Editing an antibody Fv against a Lewinellaceae response regulator

The site on this two-component system response regulator posed a mixed chemical problem: its helices and loops set several arginines among acidic, hydroxyl and aromatic side chains. All structures and outcomes here were computed, with designs judged at the predicted interface, and none was measured.

Target: MYTNQILLAEDDTTDAEFFRRALSRLDSPPELVWCKNGVEALEGLATYSETASLPRLAILDIKMPGMSGLEVLEKLKSDARTKDMPVIIMSSSDEPQDIARAYDYGANGYLVKPSRFQDLRELVGSINYFWIKTNRLRPASS

Starting Fv: VH: QVQLQQSGPELVRPGVSVKISCKGSGYTFTDSAMHWVKQSHAESLEWIGVIFARTGRTNYNQKFKDKATMTVDISSSTAYLELARLTSEDSAIYYCARDDDDTGIIEYWGQGTLVTVSS VL: DIVMTQTPKFLLVSAGDKVTITCKASQSVQENLTWYQQKPGQSPKLLIYYVNERQTGVPDRFTGSGYGTDFTFTISTVQAEDLAVYFCQQGFSHPPTFGGGTKVEIK

Predicted complex (target, then binder):
């Protein structure tokens, strides 16, 4: 049902590659599946749903060309096939309005992008520890 | 110790292309990213882009996306910058520069490659 | 693109003087601000990253401060070997951009 993968929707190559660098520093990290925009993320997740296989976690940036991370989040949380998959927001914005809207659309968490790579490494370690190693995903119904 | 050795100066005619090399040593080439920076004169530095050696993925400054092509050859620990359809505005010193693996900050610079486009 | 405005463009000072260079960003870059030194005929050299973190081997006379849009670089007691062009650089927003440089000459 769930693969040992993190799906990252992030339009900036540098941000995505630094996330990969941070992830590679962990013992036995999950595979990173990088999507450059919201449409790519939804199409990739639609393919996973058809094969009864989802990543253990999706991480969405808010600001992406075309479909925003909030739009992707809303679609994922309104679809019975994906609504139980953890979806967290990772954004440079700490504005209360952006945070509130993310939770209104069912975000499982909201993280503010760190400015320093060292802080990103710590954050990625925490994400892996809780969402990948500790969290129990809803069993597949079918 | 980290060293970045760039290819020598280029004197070229307008309209041709040039390919600059940057050989890295003293570190694991795939653990870091290679940046390219243009210096047109003593007080003008412009970031061209970055290439991540492990994946070959690039992030270009939009200003240079139709001018510059960055590639790597992992087997030789060498990064390349190709500049297309050269004009006099492309005359500059071009640096490769490596980020620090732990901070992500550009720290190590090559010696620079002077490109001169004759009119 | 974020515009980095450095002032002054040129300083002529005596050894022992205090040098102060400012860098202003057109919008917030938070703490992602780096200072480089480029001596004549040489490549840039990293001095300070994340506003105030001195790179290994950089003397204590070099310091930095600021946050957001306004940053300051200081040489407390300038020495003859500090003759160089100094650049700030933001790495917060794509593309990274450099300030226009400050040339420091010493009598």
């Amino acid at each position: 049902m769930y693969t040992n993968q993190i799906l990252l929707a992030e339009d900036d190559t540098t941000d995505a590659e630094f996330f990969r660098r941070a992830l590679s520093r962990l013992d036995s990290p999950p595979e990173l599946v990088w999507c450059k925009n919201g449409v790519e993320a939804l199409e990739g997740l639609a393919t996973y749903s058809e094969t009864a296989s989802l990543p253990r976690l999706a991480i969405l940036d808010i600001k992406m060309p075309g479909m925003s991370g909030l739009e992707v989040l809303e679609k994922l949380k309104s679809d019975a096939r994906t609504k139980d998959m953890p979806v967290i927001i990772m954004s440079s914005s700490d504005e209360p309005q952006d945070i509130a809207r993310a939770y209104d659309y069912g975000a499982n968490g909201y993280l503010v992008k760190p400015s320093r790579f060292q802080d990103l490494r710590e954050l990625v370690g925490s994400i892996n520890y809780f969402w990948i190693k500790t969290n129990r995903l809803r069993p597949a119904s079918s | 110790q980290v060293q970045l050795q760039q290819s020598g100066p280029e004197l070229v005619r307008p309209g041709v292309s040039v390919k600059i090399s940057c050989k890295g040593s003293g570190y694991t080439f795939t653990d870091s990213a290679m940046h390219w920076v243009k210096q047109s004169h003593a007080e003008s530095l412009e970031w061209i882009g970055v290439i991540f050696a492990r994946t070959g993925r690039t992030n270009y400054n939009q200003k240079f996306k139709d001018k510059a092509t960055m590639t790597v050859d992992i087997s030789s620990s060498t990064a390349y910058l190709e500049l297309a359809r050269l004009t006099s505005e492309d005359s500059a010193i071009y640096y490769c520069a490596r980020d620090d693996d732990d901070t992500g900050i550009i720290e190590y610079w090559g010696q620079g490659t002077l490109v001169t486009v004759s009119s | 693109d974020i515009v980095m405005t450095q002032t002054p463009k040129f300083l002529l000072v005596s050894a022992g003087d205090k040098v102060t260079i400012t860098c202003k960003a057109s919008q917030s870059v938070q703490e992602n601000l780096t200072w480089y030194q480029q001596k004549p005929g040489q490549s840039p050299k990293l001095l300070i990253y994340y506003v105030n973190e001195r790179q290994t081997g950089v003397p204590d006379r070099f310091t930095g401060s600021g946050y957001g849009t306004d940053f300051t670089f200081t040489i407390s007691t300038v020495q003859a070997e500090d003759l160089a062009v100094y650049f700030c650089q933001q790495g917060f927003s794509h593309p990274p951009t450099f300030g226009g440089g400050t040339k420091v000459e010493i009598k």

Numbering ran sequentially along each chain. Binder residues are labelled VH or VL, and unlabelled residues belong to the target.

1. Predicted binding by the VH F52M + VL Y50Q + VL E53S mutant fell far behind that of the start. VH Phe52 had rested against Thr14, Glu17 and Phe18, VL Tyr50 had engaged Arg116 and the Phe117 backbone, and VL Glu53 had paired with Arg116. With two rings and a charge removed together, no reliable pose emerged.

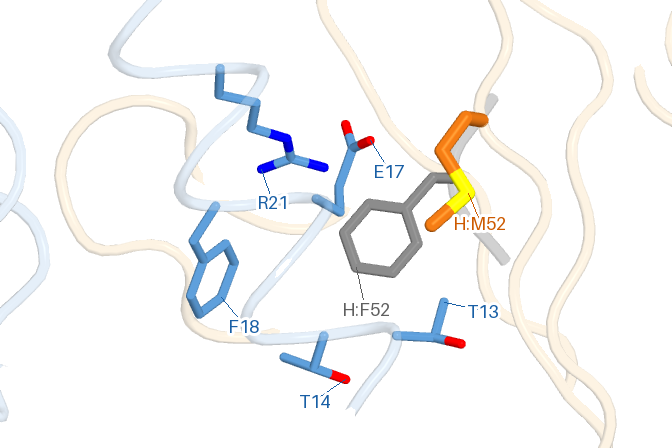
VH F52M near Thr14, Glu17 and Phe18, with the old side chain gray, the new orange and target residues blue. Dashes in these pictures mark polar contacts in a single prediction; the text goes by what most predictions agree on, which may be fewer bonds.

2. With VH D101N + VH T103R + VL E31R, the Fv was predicted to bind far more loosely. VH Asp101 and VL Glu31 had formed salt bridges with Arg25 and Arg116, respectively, while VH Thr103 had grazed Phe117. The mutant could not be placed confidently, perhaps because it brought positive charge toward these arginines.

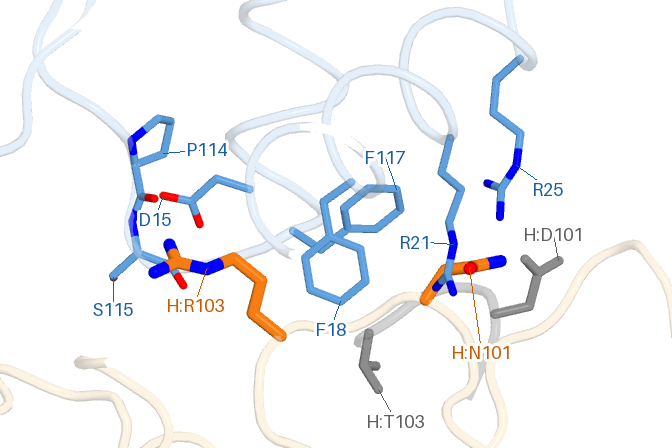
VH D101N + VH T103R on the earlier pose, near Arg21, Arg25 and Phe117.

3. The computed consequence of VH F52D + VH D102W + VL Q30Y was greatly weakened binding. VH Asp102 had paired with Arg25 and Arg121, and VL Gln30 had brushed Ser115. The new pose was uncertain, but losing that acid or replacing the VH Phe52 ring with a carboxylate beside Glu17 could have hurt.

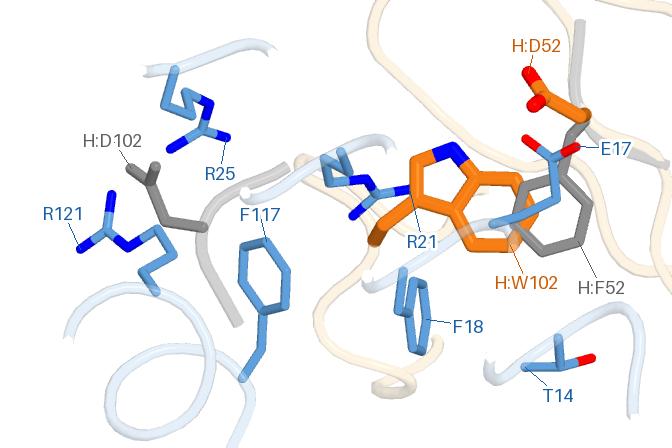
VH D102W + VH F52D on the earlier pose, near Glu17, Arg25 and Arg121.

4. Modelled binding by the VL Q30R mutant surpassed that of the start. In CDR-L1, glutamine had scarcely reached Ser115, whereas the longer arginine hydrogen-bonded to the Ser92 backbone. That bond apparently outweighed lost packing between VH Phe52 and Phe18. The edit was carried forward.

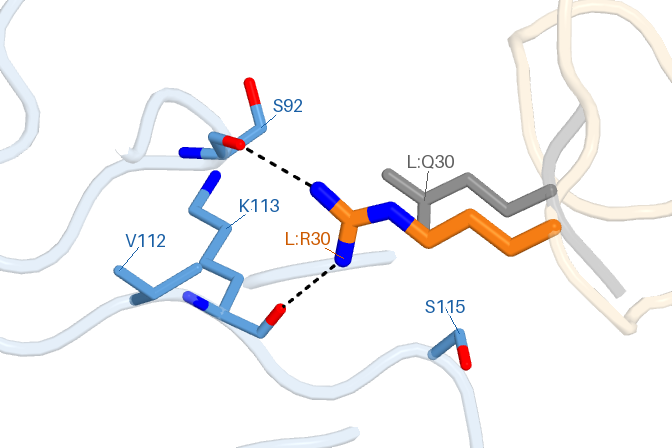
VL Q30R with Ser92, Lys113 and Ser115.

5. With VH T58N + VL R30I + VL Y50E, the Fv was expected to bind far more loosely than the best design so far. VH Thr58 had only skimmed Thr13, but the VL edits removed side chains that donated hydrogen bonds to the Ser92 and Phe117 backbones. No dependable pose showed which loss mattered.

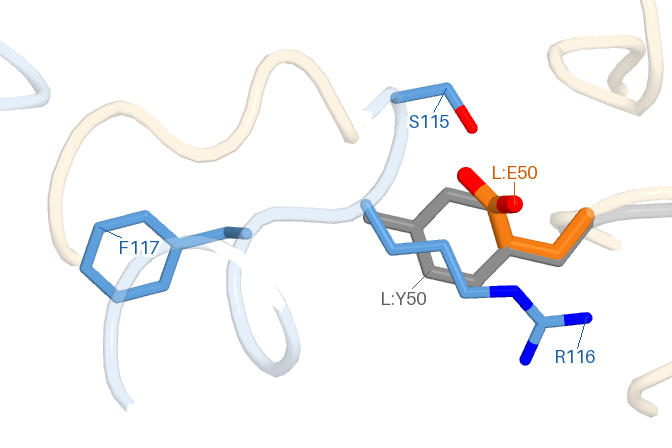
VL Y50E on the earlier pose, beside Arg116 and Phe117.

6. VH N59Q + VH T103S + VL Y50F sharply weakened predicted binding. VH Asn59 in CDR-H2 had hydrogen-bonded to Asp12 and Thr14, while VH Thr103 had made little contact. The pose was unresolved, but glutamine may have been too long, and phenylalanine lacked the hydroxyl for bonding to the Phe117 backbone.

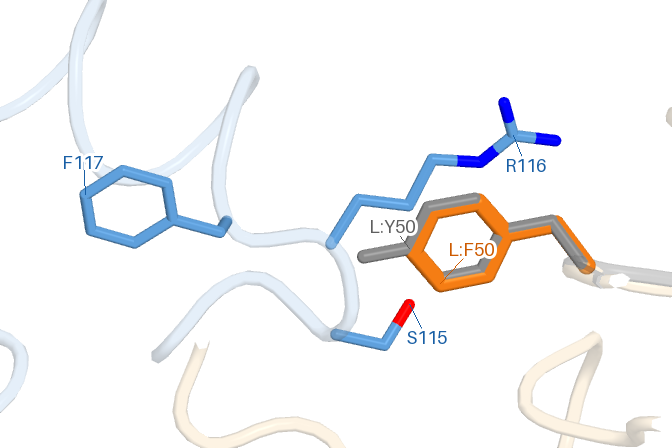
VL Y50F on the earlier pose, beside Arg116 and Phe117.

7. Computed binding by the VH V50P + VH N59Q + VH G104E mutant trailed the best design so far by a wide margin. VH Val50 had lain near Thr14, and VH Gly104 near Phe18, Arg21 and Phe117. Without a trustworthy pose, backbone strain, crowding and disturbed VH Asn59 bonds all remained possible causes.

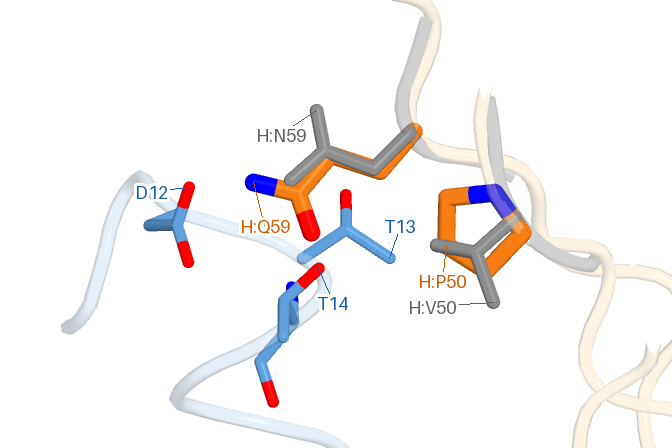
VH N59Q + VH V50P on the earlier pose, beside Asp12, Thr13 and Thr14.

8. With VH R54E + VL E31D + VL H94T, the Fv was predicted to bind more tightly. VH Arg54 had lacked a steady partner, but glutamate formed a salt bridge with Arg20. VL Asp31 kept the bonds to Ser115 and Arg116, though not the packing, and VL Thr94 turned a glancing contact with Asp12 into a hydrogen bond. Either new polar contact could have helped, and all three edits were kept.

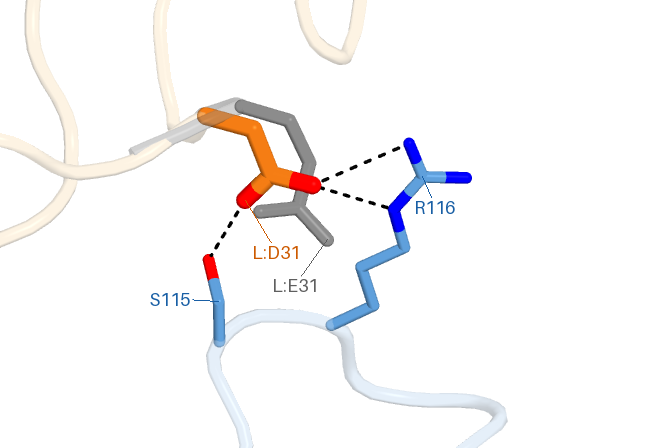
VL E31D with Ser115 and Arg116.

9. The modelled consequence of VH A33K + VH R57L + VH D101V was much weaker binding. VH Arg57 had lain against Trp34 and paired with Glu17, and VH Asp101 had paired with Arg25. Aliphatic replacements could form neither salt bridge, and lysine added positive charge near Arg21, though the resulting pose was uncertain.

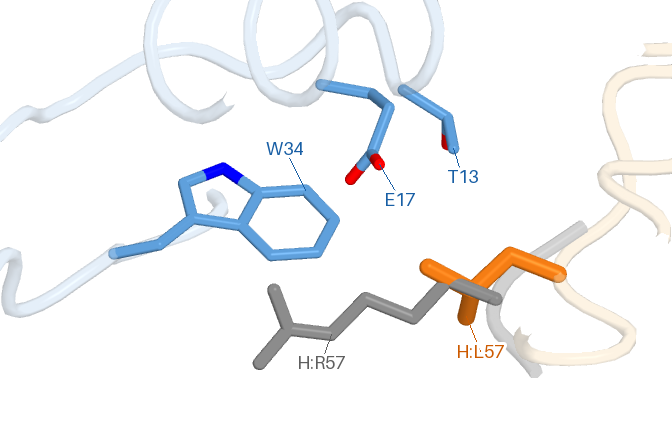
VH R57L with Thr13, Glu17 and Trp34.

10. Predicted binding by the VH S32R + VH E54R + VL D31T mutant fell far short of the best design so far. VH Arg32 merely brushed Arg21, and the Arg20 salt bridge disappeared. VL Thr31 hydrogen-bonded to Arg116, which lost its pairings with both VL Asp31 and VL Glu53. New backbone hydrogen bonds elsewhere apparently could not offset the poorer charge match.

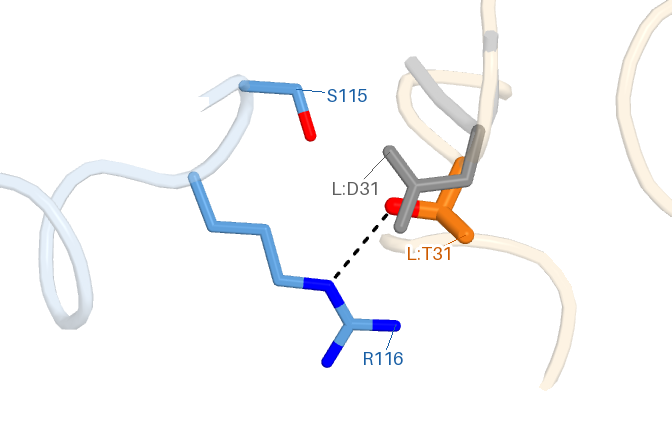
VL D31T with Ser115 and Arg116.

11. With VL P96W, the Fv was expected to bind much like the best design so far. The CDR-L3 proline had made no steady contact, and tryptophan only grazed Phe18, so the extra bulk added little interface. The edit was not kept.

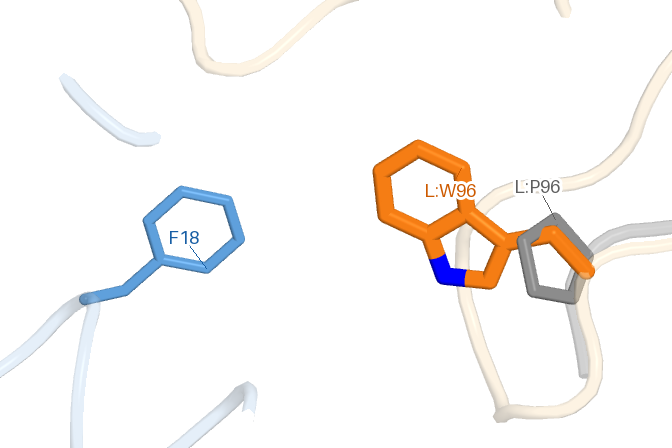
VL P96W with Phe18.

12. VH V50T + VH N59Y + VH T103N greatly weakened computed binding. VH Val50 and VH Thr103 had been marginal contacts, whereas VH Asn59 had engaged Asp12, Thr13 and Thr14. A bulky tyrosine may not have fitted there, but no reliable pose confirmed this.

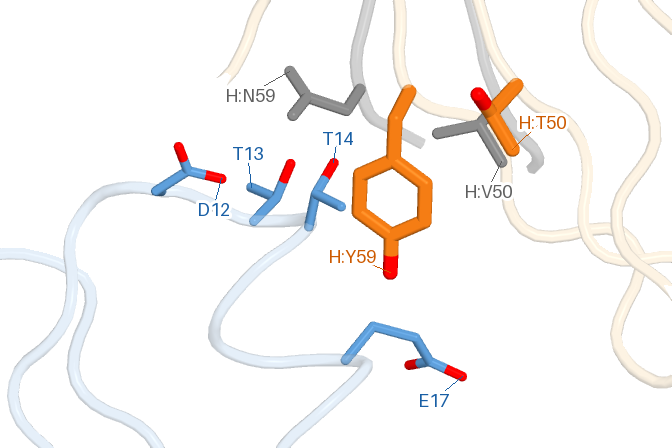
VH N59Y + VH V50T with Asp12, Thr13 and Thr14.

13. Modelled binding by the VH D99G mutant lagged far behind the best design so far. Glycine removed the CDR-H3 salt bridge to Arg21. The backbone bond from VH Asp101 to Arg25 and the VL Glu53 pairing with Arg116 also vanished. A new backbone bond from VH Asp31 to Arg21 did not compensate, suggesting that this arginine needed a well-placed acid.

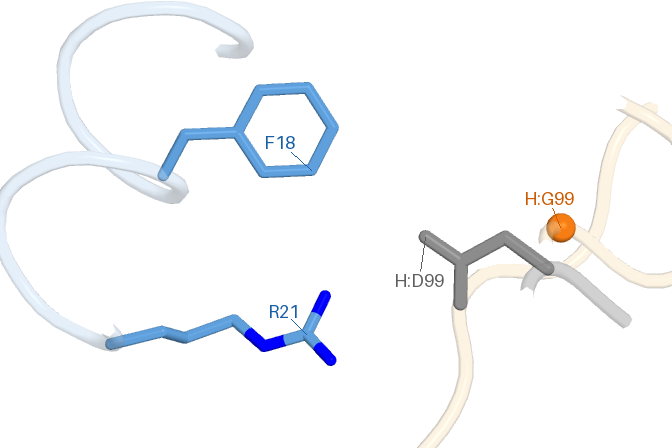
VH D99G with Phe18 and Arg21.

14. With VH D100N + VH D101P + VL F92I, the Fv was predicted to bind more tightly. VH Asn100 remained peripheral. VH Pro101 gave up a salt bridge, but its backbone bonded to Arg21 as well as Arg25, perhaps because proline held the loop in a suitable shape. VL Ile92 gained packing against Ser115, VL Asn32 bonded to that serine's backbone, and VL Asp31 settled against Arg116. All three edits were carried forward.

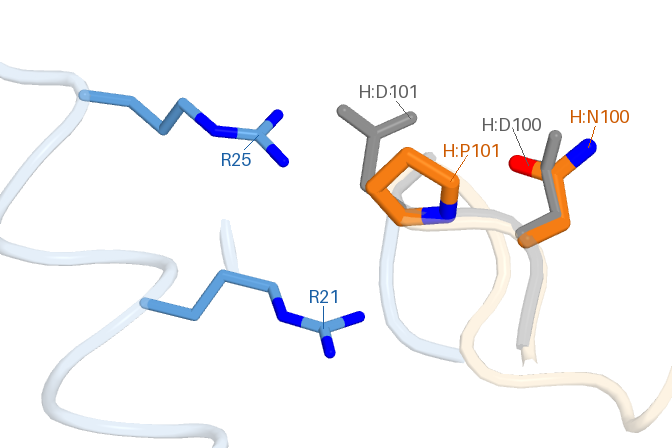
VH D101P + VH D100N with Arg21 and Arg25.

15. The expected consequence of VH F52Y + VH N100L + VH P101T was much weaker binding. VH Tyr52 hydrogen-bonded to Thr14 but no longer packed against it or Phe18. VH Leu100 found no partner, and VH Thr101 lost the backbone bonds to both arginines. Packing also loosened elsewhere, although VH Asp102 gained contacts with Arg21 and Phe117.

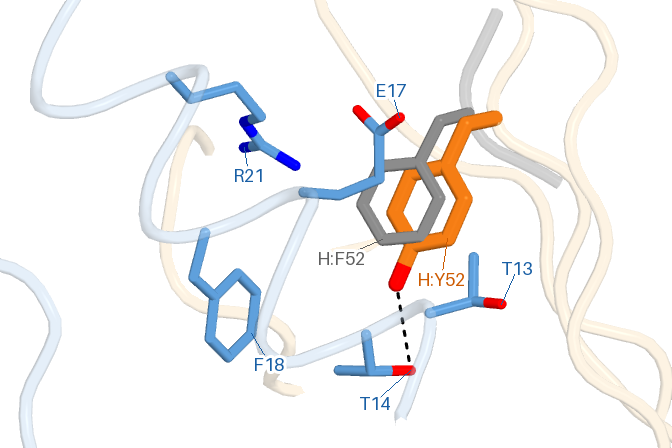
VH F52Y with Thr14, Glu17 and Phe18.

16. Computed binding by the VH E54K + VH G104A + VL D31E mutant resembled that of the best design so far. VH Lys54 lost the Arg20 salt bridge, while VH Ala104 nestled against Phe18 and Phe117. VL Glu31 kept its contacts but approached the like-charged Asp119. Gains and losses may have cancelled, and the edits were not kept.

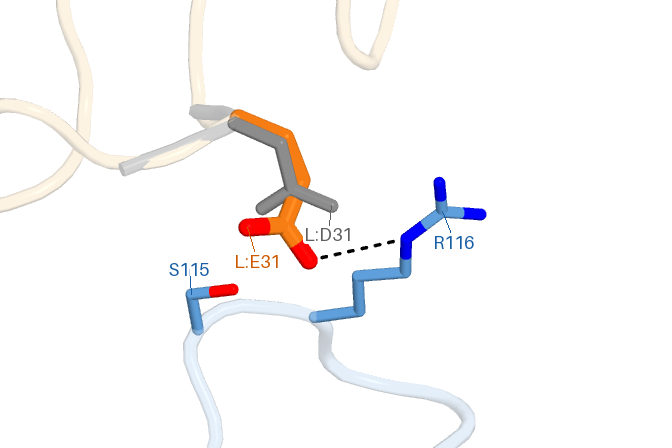
VL D31E with Ser115 and Arg116.

17. With VH T55W + VH P101Q + VL Y50E, the Fv was predicted to bind more loosely. VH Trp55 still touched Arg20 but lost the hydrogen bond and packing with Glu17. VL Glu50 traded the Phe117 backbone bond for an Arg116 salt bridge. VH Gln101 retained both backbone bonds, making the other edits likelier causes.

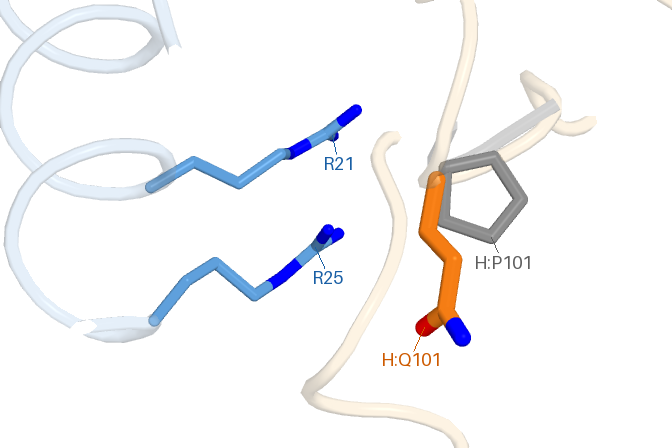
VH P101Q with Arg21 and Arg25.

The best design overall was mutant 14, carrying VH R54E + VH D100N + VH D101P + VL Q30R + VL E31D + VL F92I + VL H94T. Its interface was modelled confidently, and its predicted binding far surpassed that of the start.

Final Fv: VH: QVQLQQSGPELVRPGVSVKISCKGSGYTFTDSAMHWVKQSHAESLEWIGVIFAETGRTNYNQKFKDKATMTVDISSSTAYLELARLTSEDSAIYYCARDNPDTGIIEYWGQGTLVTVSS VL: DIVMTQTPKFLLVSAGDKVTITCKASQSVRDNLTWYQQKPGQSPKLLIYYVNERQTGVPDRFTGSGYGTDFTFTISTVQAEDLAVYFCQQGISTPPTFGGGTKVEIK

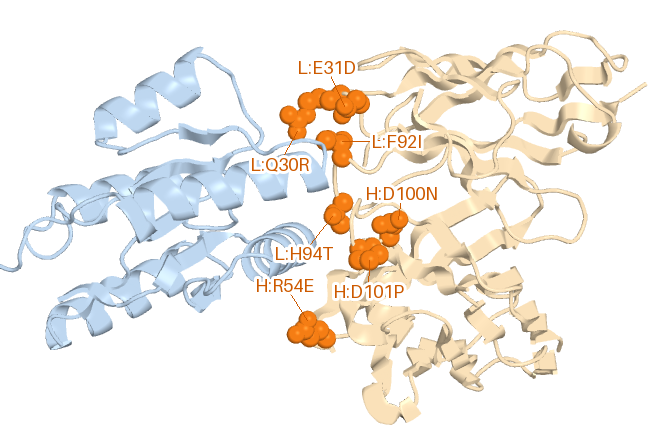
The final complex, with the target pale blue, the binder pale orange and side chains changed from the start as orange spheres.

The predictions favored acids facing the target's arginines: VH Glu54 at Arg20, VH Asp99 at Arg21, VH Asp102 at Arg25 and VL Asp31 at Arg116. Of these, only VH Asp99 was tested alone, and at VH Pro101 backbone bonds served without a charge. The favored design met Asp12, Thr14 and Glu17 with short polar side chains (VH Thr55, VH Asn59 and VL Thr94) and with VH Arg57. It drew packing from the rings of VH Phe52 and VL Tyr50 and from aliphatic VL Ile92. A long hydrogen-bond donor suited VL position 30, whose arginine finally reached the Lys113 backbone.

The predictions generally disfavored adding positive charge near the target's arginines, enlarging VH Asn59 or replacing either ring, although these cautions rested on combined edits.